Redesigning a three-helix-face minibinder against the flavoprotein WrbA

The target is WrbA, a bacterial flavoprotein that uses bound FMN to reduce quinones. The chain modelled here is:
MKRLLIVYHTQSGHTGQLADAVKAGADTADGVTVRCLKAFDAGVDDLAQCDALLLGTPENFGYMSGALKDFFDRTYYPLEGQLTGLPFALFISAGNDGTNAVREIRRIATGYGWREVSEPHIARGDVQPADIEACHALGAAMAEGLAMGIF

The site lies at the end of that chain. It combines one face of a helix (Glu133 to Met148), the closing loop Gly149, Ile150 and Phe151, and a neighboring strand from Arg115 to Glu119. Much of it is greasy, with Ala134, Ala137, Leu138, Ala141, Met148 and Ile150 exposed, but charged residues such as Arg115, Glu133 and Glu144 sit around these. The binder is a 71-residue minibinder with two helices that both face the site. It starts as:
QSNLSPRRREQARREQELREEGQRKFRAVMAKLGRISMAEPDEELRELFREFKERLDAIRAWGAEGEDAAQ

Modelled complex:
């Protein structure tokens, strides 16, 4: 059975709302096990066992959250060279931008050899119904694509 | 991979081509979801997945048929 991993950090609750929507969307797919963990609770075994990855973070001070960076710091070298081609996508909460957090995560993803399969969703300001809808669709699309073998 | 029969190597090649095409289409559909007001983006994804699955099954059936015939 294919495994979809959602790893996220949330400070104010905004990214948590997005993660809940992503998980709800992913849960609509059959034939996929969905696991949703906060970054501090996710580790090497979780990442090693997943077949697709969704990452979520607020943009804090123009960067990803420290918690998501910590997840990368703990998992990169133990799994170096073992995750080439892993499909992933991003969901970001931000004040008015979010694009630098995306850029920095993409740089790290290149080091792992991951494959970005969808453009990031960036929720700017308060989370709106359209953000929830987009994240639900993202989760569903990732899970269904994984179950069908498109990735 | 070098250990695969010629037919299984061709099957693998066809599956990879199909995946690359499917992933390009997937990204295009998802870009509509994130960028513009969609009439039915969910329906477009369902059609993409349906077509992808049919073609993948056909490739796999072709690969398996050749192995049966080779015995």
């Amino acid at each position: 059975m294919k495994r979809l991993l959602i790893v996220y950090h949330t400070q104010s609750g905004h990214t948590g709302q997005l993660a809940d929507a992503v998980k709800a969307g992913a849960d609509t797919a059959d034939g996929v096990t969905v696991r949703c963990l906060k970054a501090f609770d996710a580790g090497v075994d979780d990442l090693a066992q997943c077949d697709a990855l969704l990452l979520g973070t607020p943009e804090n001070f123009g960067y990803m959250s420290g918690a998501l960076k910590d997840f990368f710091d703990r998992t990169y070298y133990p799994l170096e060279g073992q995750l080439t081609g892993l499909p992933f996508a991003l969901f970001i909460s931000a004040g008015n931008d979010g694009t630098n957090a995306v850029r920095e995560i993409r740089r790290i993803a290149t080091g792992y050899g991951w494959r970005e399969v969808s453009e990031p969703h960036i929720a700017r300001g308060d989370v709106q119904p359209a953000d929830i809808e987009a994240c639900h669709a993202l989760g569903a699309a990732m899970a269904e694509g994984l179950a069908m073998g498109i990735f | 991979q070098s250990n695969l029969s010629p037919r299984r190597r061709e099957q693998a090649r066809r599956e990879q081509e199909l995946r690359e095409e499917g992933q390009r289409k997937f990204r295009a559909v998802m870009a509509k979801l994130g960028r513009i007001s969609m009439a039915e983006p969910d329906e477009e994804l369902r059609e993409l997945f349906r077509e992808f699955k049919e073609r993948l099954d056909a490739i796999r059936a072709w690969g398996a048929e050749g192995e049966d015939a080779a015995q």

Every structure and every binding effect described here is computed, and none has been measured at the bench. Each trial alters the running best, which is replaced only when a variant is predicted to bind better.

The first trial combines G22I, Q23I and F26V on the binder's first helix. Gly22 only grazes Ile150 of the target. Gln23 hydrogen-bonds to Arg115 and to the backbone of Ile150, and also lies against Ile150 and Phe151, while Phe26 rests on Val117, Ala141 and Phe151. The triple variant is annotated as strongly affinity-lowering by the prediction, so the start remains the running best. The model no longer settles on a clear placement for the binder. Isoleucine cannot make glutamine's side-chain hydrogen bonds, which probably contributes, though the three replacements cannot be separated.

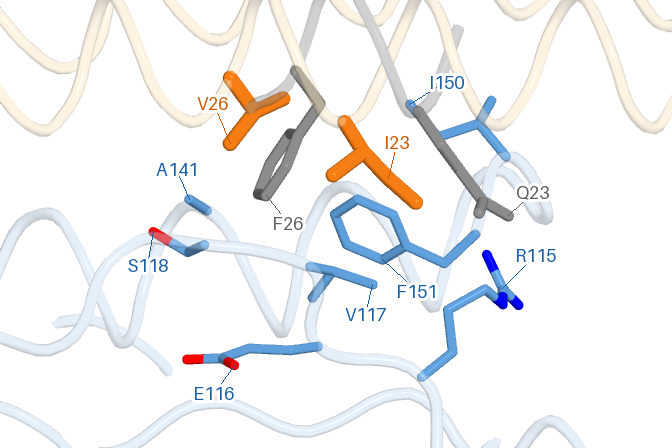
Close-up of Q23I and F26V, with old side chains gray, new ones orange, and the target's Arg115, Glu116, Val117, Ser118, Ala141, Ile150 and Phe151 blue. Only one of the repeated predictions is pictured each time, with dashes for its possible hydrogen bonds; the text follows the consensus of the predictions, so the two can differ.

The next trial moves to the second helix with F49E and F52V. Phe49 covers Glu144, Gly145, Met148 and Ile150 of the target, and Phe52 sits against Gly149 and Ile150. When binding to the target is assessed for this variant, it is predicted to bind far less strongly than the running best, which stays unchanged. No reliable pose emerges. F49E places a negative charge where Phe49 had met the target's own Glu144, a likely source of repulsion, but F52V may share the blame.

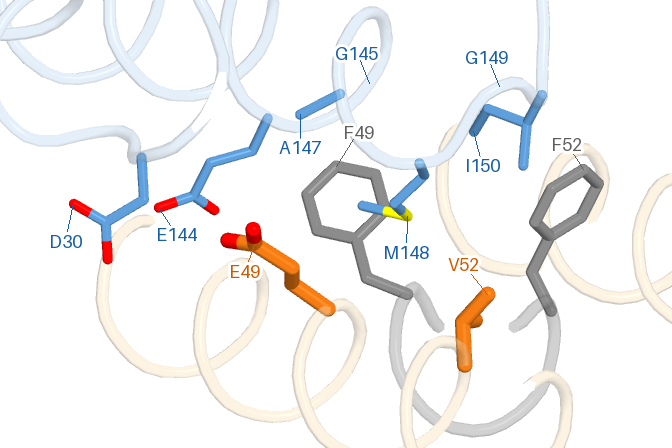
Close-up of F49E and F52V, with the target's Asp30, Glu144, Gly145, Ala147, Met148, Gly149 and Ile150.

E17V and D42K come next, one on each helix. Neither Glu17 nor Asp42 has a steady contact with the target. The predicted consequence of the pair is strengthened binding, and the double variant becomes the running best. Lys42 now lightly contacts the target's Glu133 and Ala137, while the binder's Leu33 gains Ala137 and Met38 gains Glu133. Exchanging a negative charge for a positive one near Glu133 plausibly helps; Val17 still touches nothing, and its share is unknown.

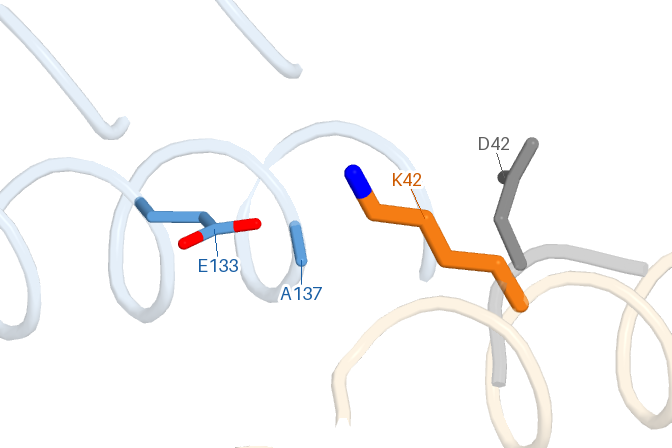
Close-up of D42K, with the target's Glu133 and Ala137.

Q23G, L48A and F49Y are then tried together. Gln23 still holds Arg115 and the backbone of Ile150, Leu48 makes slight contact with Ile150, and Phe49 keeps its place over Glu144, Gly145, Met148 and Ile150. Where these three replacements are made, the binder's predicted affinity slips by a large margin, and the running best stands. The modelled complex loses its defined pose. Glycine has no side chain with which to replace glutamine's hydrogen bonds, a probable factor among three.

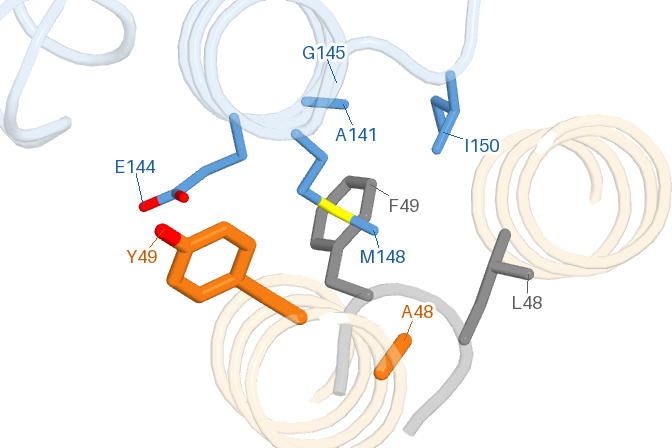
Close-up of L48A and F49Y, with the target's Ala141, Glu144, Gly145, Met148 and Ile150.

The following trial enlarges one side chain and changes another, with F26W and L33Y. Phe26 lies on Val117, Ala141 and Phe151; Leu33, in the loop between the helices, rests on Ala137. The model annotates the pair as severely affinity-lowering, and the running best is kept. Again the binder has no dependable placement. Tryptophan may simply be too large for the space phenylalanine fills, although L33Y could be equally responsible.

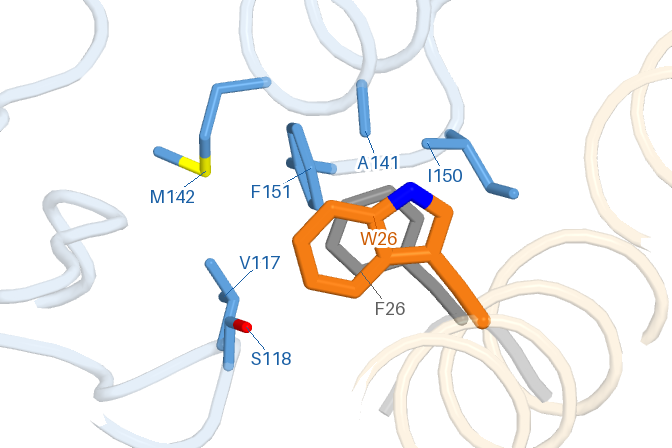
Close-up of F26W, with the target's Val117, Ser118, Ala141, Met142, Ile150 and Phe151.

R19L and L48R swap the character of two positions. Arg19 lies along Ile150 and Phe151 in the running best, and Leu48 has only a light touch on Ile150. Assessed for binding to the target, the variant is predicted to bind much less strongly than the running best, which is retained. The interface can no longer be modelled with confidence. L48R brings a charge toward greasy Ile150, which probably costs binding, but the effect of R19L is not isolated.

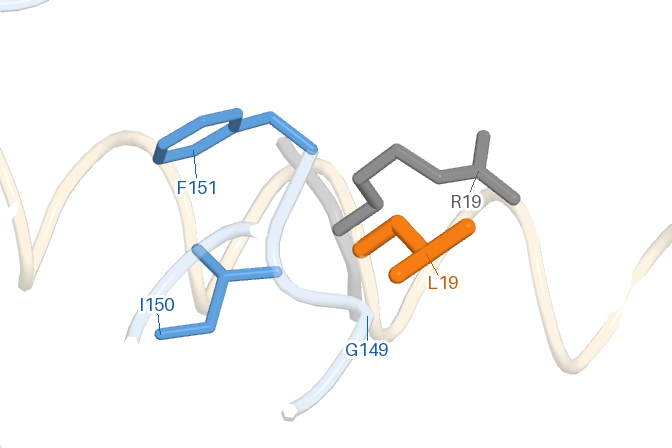
Close-up of R19L, with the target's Gly149, Ile150 and Phe151.

Q1V, Q16R and E20D alter three residues that have no steady contact with the target: Gln1 in the leading loop, and Gln16 and Glu20 on the first helix. The predicted consequence is preserved binding, about level with the running best, so the three are not carried forward. Asp20 now brushes the target's Arg115, while Val1 and Arg16 remain free. Aspartate keeps glutamate's negative charge, so little change there is unsurprising.

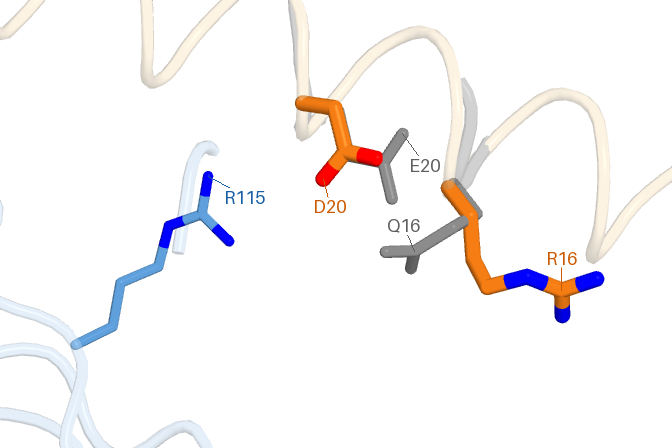
Close-up of Q16R and E20D, with the target's Arg115.

V29I, R46K and E51D are similarly mild replacements at helix positions without steady target contacts. Where they are made, the binder's predicted affinity climbs, and the triple variant is the new running best. Yet none of the new side chains reaches the target either. The contacts offer no explanation; a subtle effect within the binder itself is possible, but nothing here shows it.

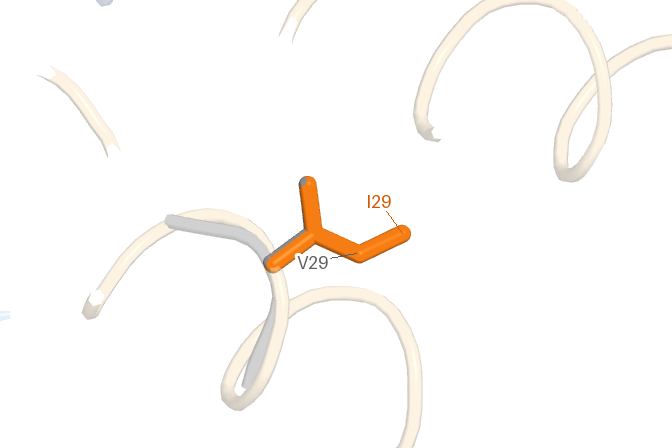
Close-up of V29I, which has no target residue near enough to be drawn.

E67D shortens an acidic side chain near the end of the second helix, where Glu67 has no steady contact with the target. The variant is annotated as affinity-preserving in the prediction, and the running best stays as it is. Asp67 is likewise out of contact. With the charge retained and the target out of reach, a neutral result is what one would expect.

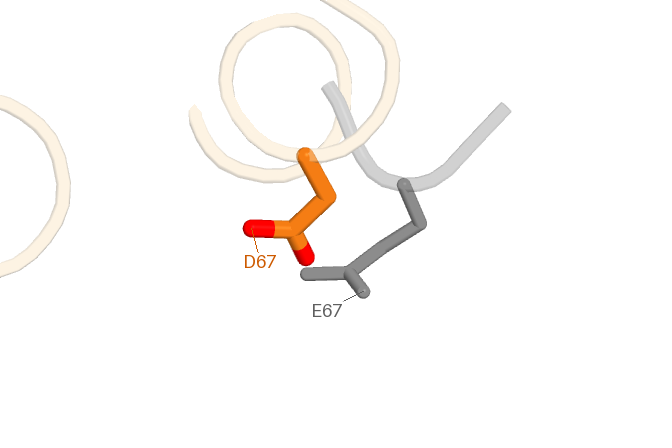
Close-up of E67D, which has no target residue near enough to be drawn.

L48A and F52G both cut back the second helix. In the running best, Leu48 now rests firmly on Ile150, and Phe52 covers Met148, Gly149 and Ile150. On assessment against the target, this variant is predicted to bind far more weakly than the running best, which is kept. No trustworthy pose remains. Both replacements remove greasy bulk facing Ile150, the likely cause, though their shares cannot be divided.

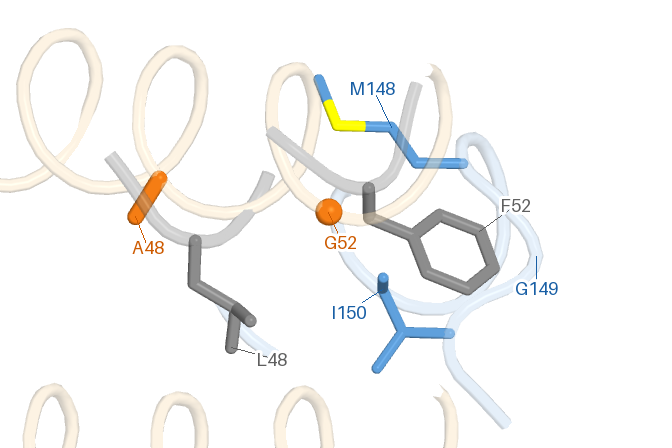
Close-up of L48A and F52G, with the target's Met148, Gly149 and Ile150.

R19I and F52L pair a polar-to-greasy swap with a smaller greasy side chain. Arg19 hydrogen-bonds to the backbone of Gly149 and lies against Ile150; Phe52 still covers Met148, Gly149 and Ile150. The consequence is a predicted weakening of binding, plain but not drastic, and the running best holds. Ile19 keeps Ile150 but loses the hydrogen bond, and Leu52 only skims Met148 and Ile150. Leu48 also loses Ile150, while Phe26 gains it. Leucine's lack of an aromatic ring may explain the thinner cover at position 52.

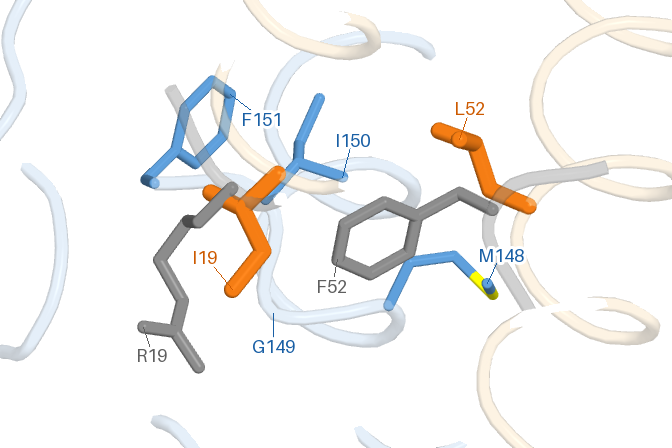
Close-up of R19I and F52L, with the target's Met148, Gly149, Ile150 and Phe151.

F49Y is now tried alone. Phe49 occupies the patch formed by Glu144, Gly145, Met148 and Ile150. Where tyrosine replaces it, the binder's predicted affinity slips, and the running best is unchanged. Tyr49 keeps all four neighbors and even adds a hydrogen bond to the backbone of Ala141, while Phe26 gains Met142. The added hydroxyl is polar, and placing it in a largely greasy patch may cost more than the new bond returns.

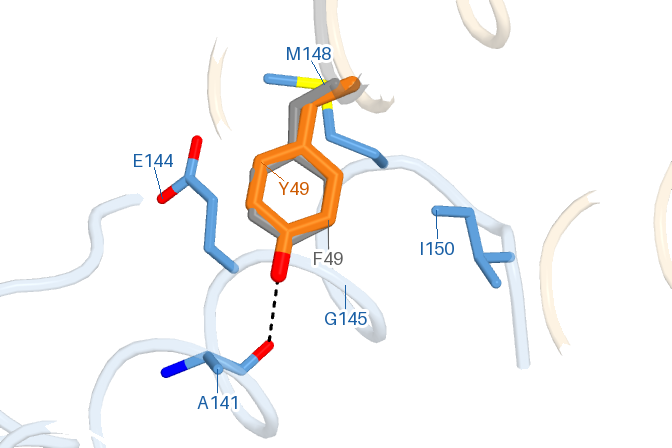
Close-up of F49Y, with the target's Ala141, Glu144, Gly145, Met148 and Ile150.

F49I and F52G remove both aromatic rings from the second helix's contact face. Phe49 holds Glu144, Gly145, Met148 and Ile150, and Phe52 holds Met148, Gly149 and Ile150. The model annotates this variant as heavily affinity-lowering, leaving the running best in place. The predicted pose is no longer dependable. Losing two large side chains over the same stretch of target is the probable reason, with neither loss isolated.

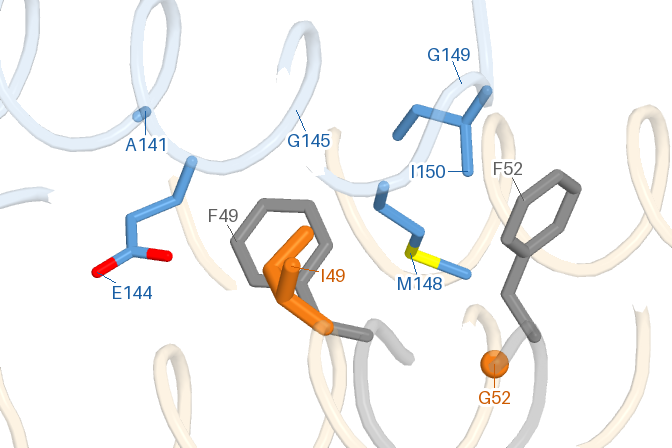
Close-up of F49I and F52G, with the target's Ala141, Glu144, Gly145, Met148, Gly149 and Ile150.

R27L and F49L put leucine on each helix. Arg27 hydrogen-bonds to the backbone of Glu116 and lies on Val117, while Phe49 covers its usual four residues. When its binding is assessed, the variant is predicted to bind far less strongly than the running best, which is retained. Leu27 keeps Val117 without the hydrogen bond, and Leu49 keeps all four neighbors. Phe26 even gains Ile150, and Leu45 gains Ala141. The contacts do not account for so large a loss, though the missing aromatic ring at position 49 may matter.

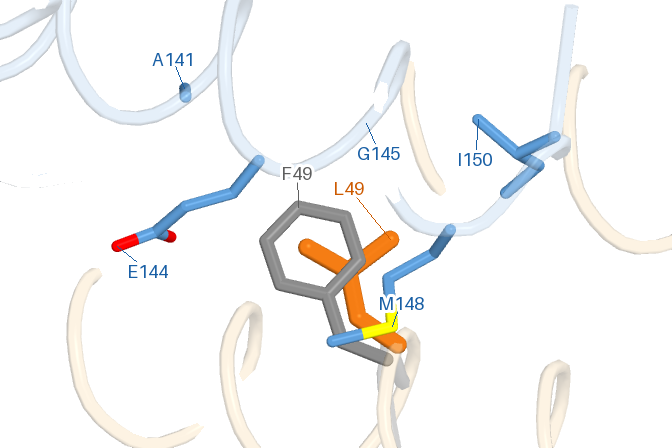
Close-up of F49L, with the target's Ala141, Glu144, Gly145, Met148 and Ile150.

P41H changes a single residue at the start of the second helix, where Pro41 has no steady target contact. The predicted consequence is strengthened binding, and P41H joins the running best. His41 does not touch the target either, but Leu33 in the nearby loop now reaches Ala134 as well as Ala137. That gain may be part of the benefit; how the replacement produces it is not clear from the contacts.

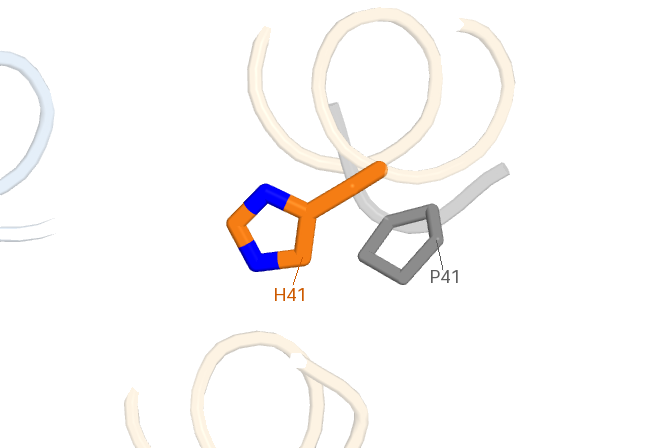
Close-up of P41H, which has no target residue near enough to be drawn.

M30F, L33F and F49M rearrange the greasy contacts. Met30 rests on Ser118, Leu138 and Ala141, Leu33 on Ala134 and Ala137, and Phe49 on Glu144, Gly145, Met148 and Ile150. Where all three are made, predicted affinity slips severely, and the running best stays. Phe30 and Met49 keep their predecessors' contacts, while Phe33 keeps Ala134 but loses Ala137. So small a change in contacts does not explain so large a drop.

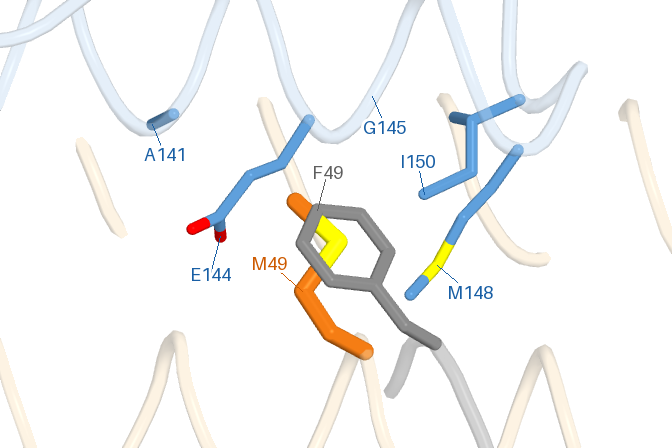
Close-up of F49M from the triple variant, with the target's Ala141, Glu144, Gly145, Met148 and Ile150.

S2E and R35K fall in loops, at residues with no steady contact with the target. The model annotates the pair as affinity-preserving, so the running best is not replaced. Glu2 and Lys35 remain clear of the target. Lysine keeps arginine's positive charge, and Glu2 adds a negative one where there is nothing to meet it, which fits the neutral result.

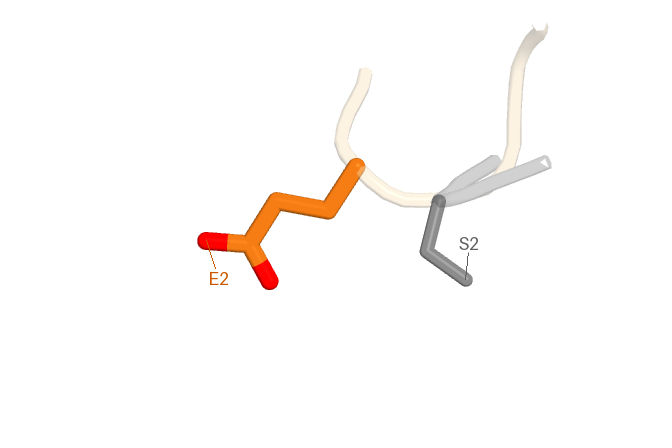
Close-up of S2E, which has no target residue near enough to be drawn.

L33F and F49M return without M30F. Leu33 touches Ala134 and Ala137, and Phe49 covers its four residues as before. Assessed against the target, the variant is predicted to bind less strongly than the running best, which is kept. Phe33 gains Glu133 alongside the two alanines, and Met49 retains all four neighbors, so contacts alone do not explain the loss. It is milder than when M30F was included, which suggests that M30F does harm of its own in that setting.

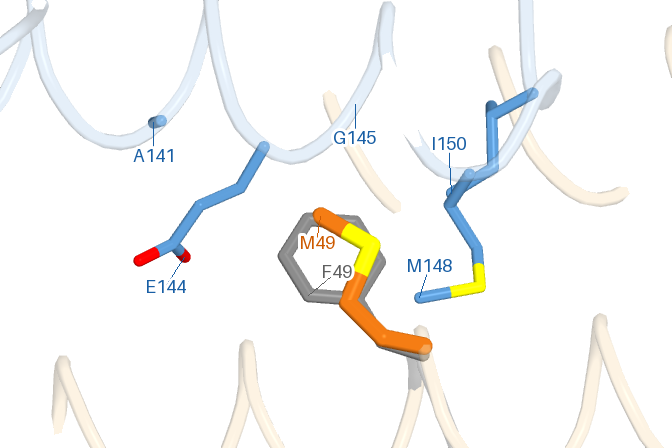
Close-up of F49M from the double variant, with the target's Ala141, Glu144, Gly145, Met148 and Ile150.

Q23E and R27V revisit the polar side of the first helix. Gln23 hydrogen-bonds to Arg115 and the backbone of Ile150 and lies on Ile150 and Phe151; Arg27 hydrogen-bonds to the backbone of Glu116 and rests on Val117. The predicted consequence is preserved binding, and the running best is unchanged. Glu23 forms a salt bridge with Arg115 and touches Val117, but gives up Ile150 and Phe151. Val27 keeps only Val117, and Leu33 loses Ala137. The new charge pairing probably offsets some of what is lost.

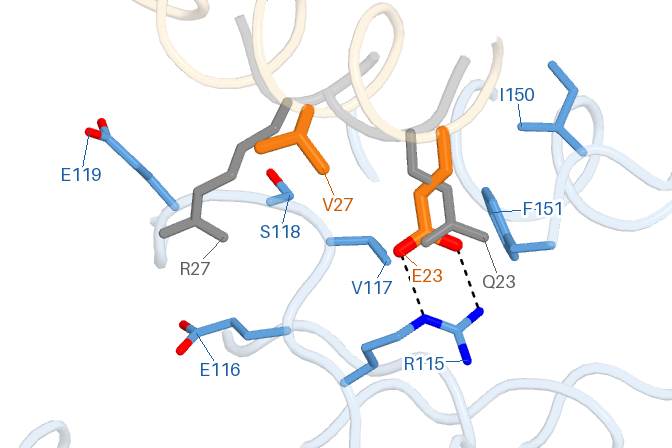
Close-up of Q23E and R27V, with the target's Arg115, Glu116, Val117, Ser118, Glu119, Ile150 and Phe151.

The overall best is therefore the variant from the P41H trial, which carries E17V, V29I, P41H, D42K, R46K and E51D. It is predicted to bind far better than the start, with a confidently modelled interface:
QSNLSPRRREQARREQVLREEGQRKFRAIMAKLGRISMAEHKEELKELFRDFKERLDAIRAWGAEGEDAAQ

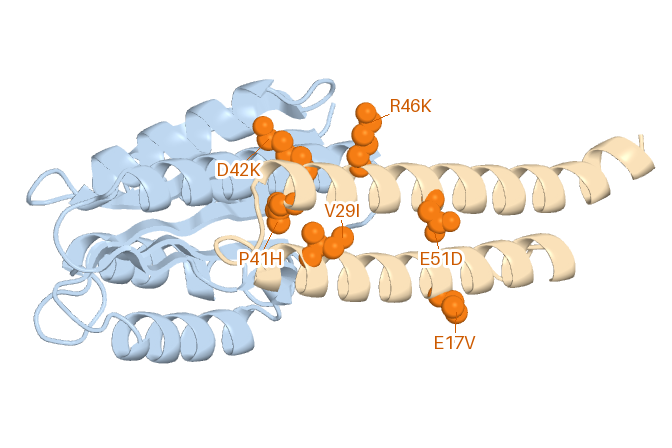
The whole final complex, with the target pale blue, the binder pale orange, and the side chains that differ from the start shown as orange spheres.

What this target wants from a binder, as far as the predictions go, is a greasy, largely aromatic face with polar contacts at its edge. Position 49 is the clearest case. Phenylalanine is favored over Glu144, Gly145, Met148 and Ile150, and tyrosine alone weakens predicted binding. Glutamate, isoleucine, leucine and methionine appear only in losing combinations, so the case against each is less certain. Phenylalanine is also favored at position 52, against Met148, Gly149 and Ile150, and at position 26, against Val117, Ala141 and Phe151, although every replacement tried there came with others.

Leucine at 48 and 33 and methionine at 30 fit the smaller greasy surfaces of Ile150, Ala134, Ala137, Leu138 and Ala141. It seems wise to avoid trimming Leu48 or giving it a charge, and to avoid phenylalanine at 30, but these too rest on combined replacements.

At the polar edge, position 23 calls for a side chain that can engage Arg115. Glutamine does so, and glutamate appears tolerable, at least alongside R27V; isoleucine and glycine occur only in variants that fail badly. Arg19 can reach the backbone of Gly149, and its greasy replacements appear only in weaker variants. Arg27 looks less essential, since valine is tolerated together with Q23E. Near Glu133, a positive charge such as Lys42 is a reasonable choice.

Finally, residues away from the target deserve attention. Many changes there are neutral, yet P41H alone, and V29I, R46K and E51D together, improve the prediction without touching the target. The predictions favor keeping the contact face largely intact and exploring the positions around it.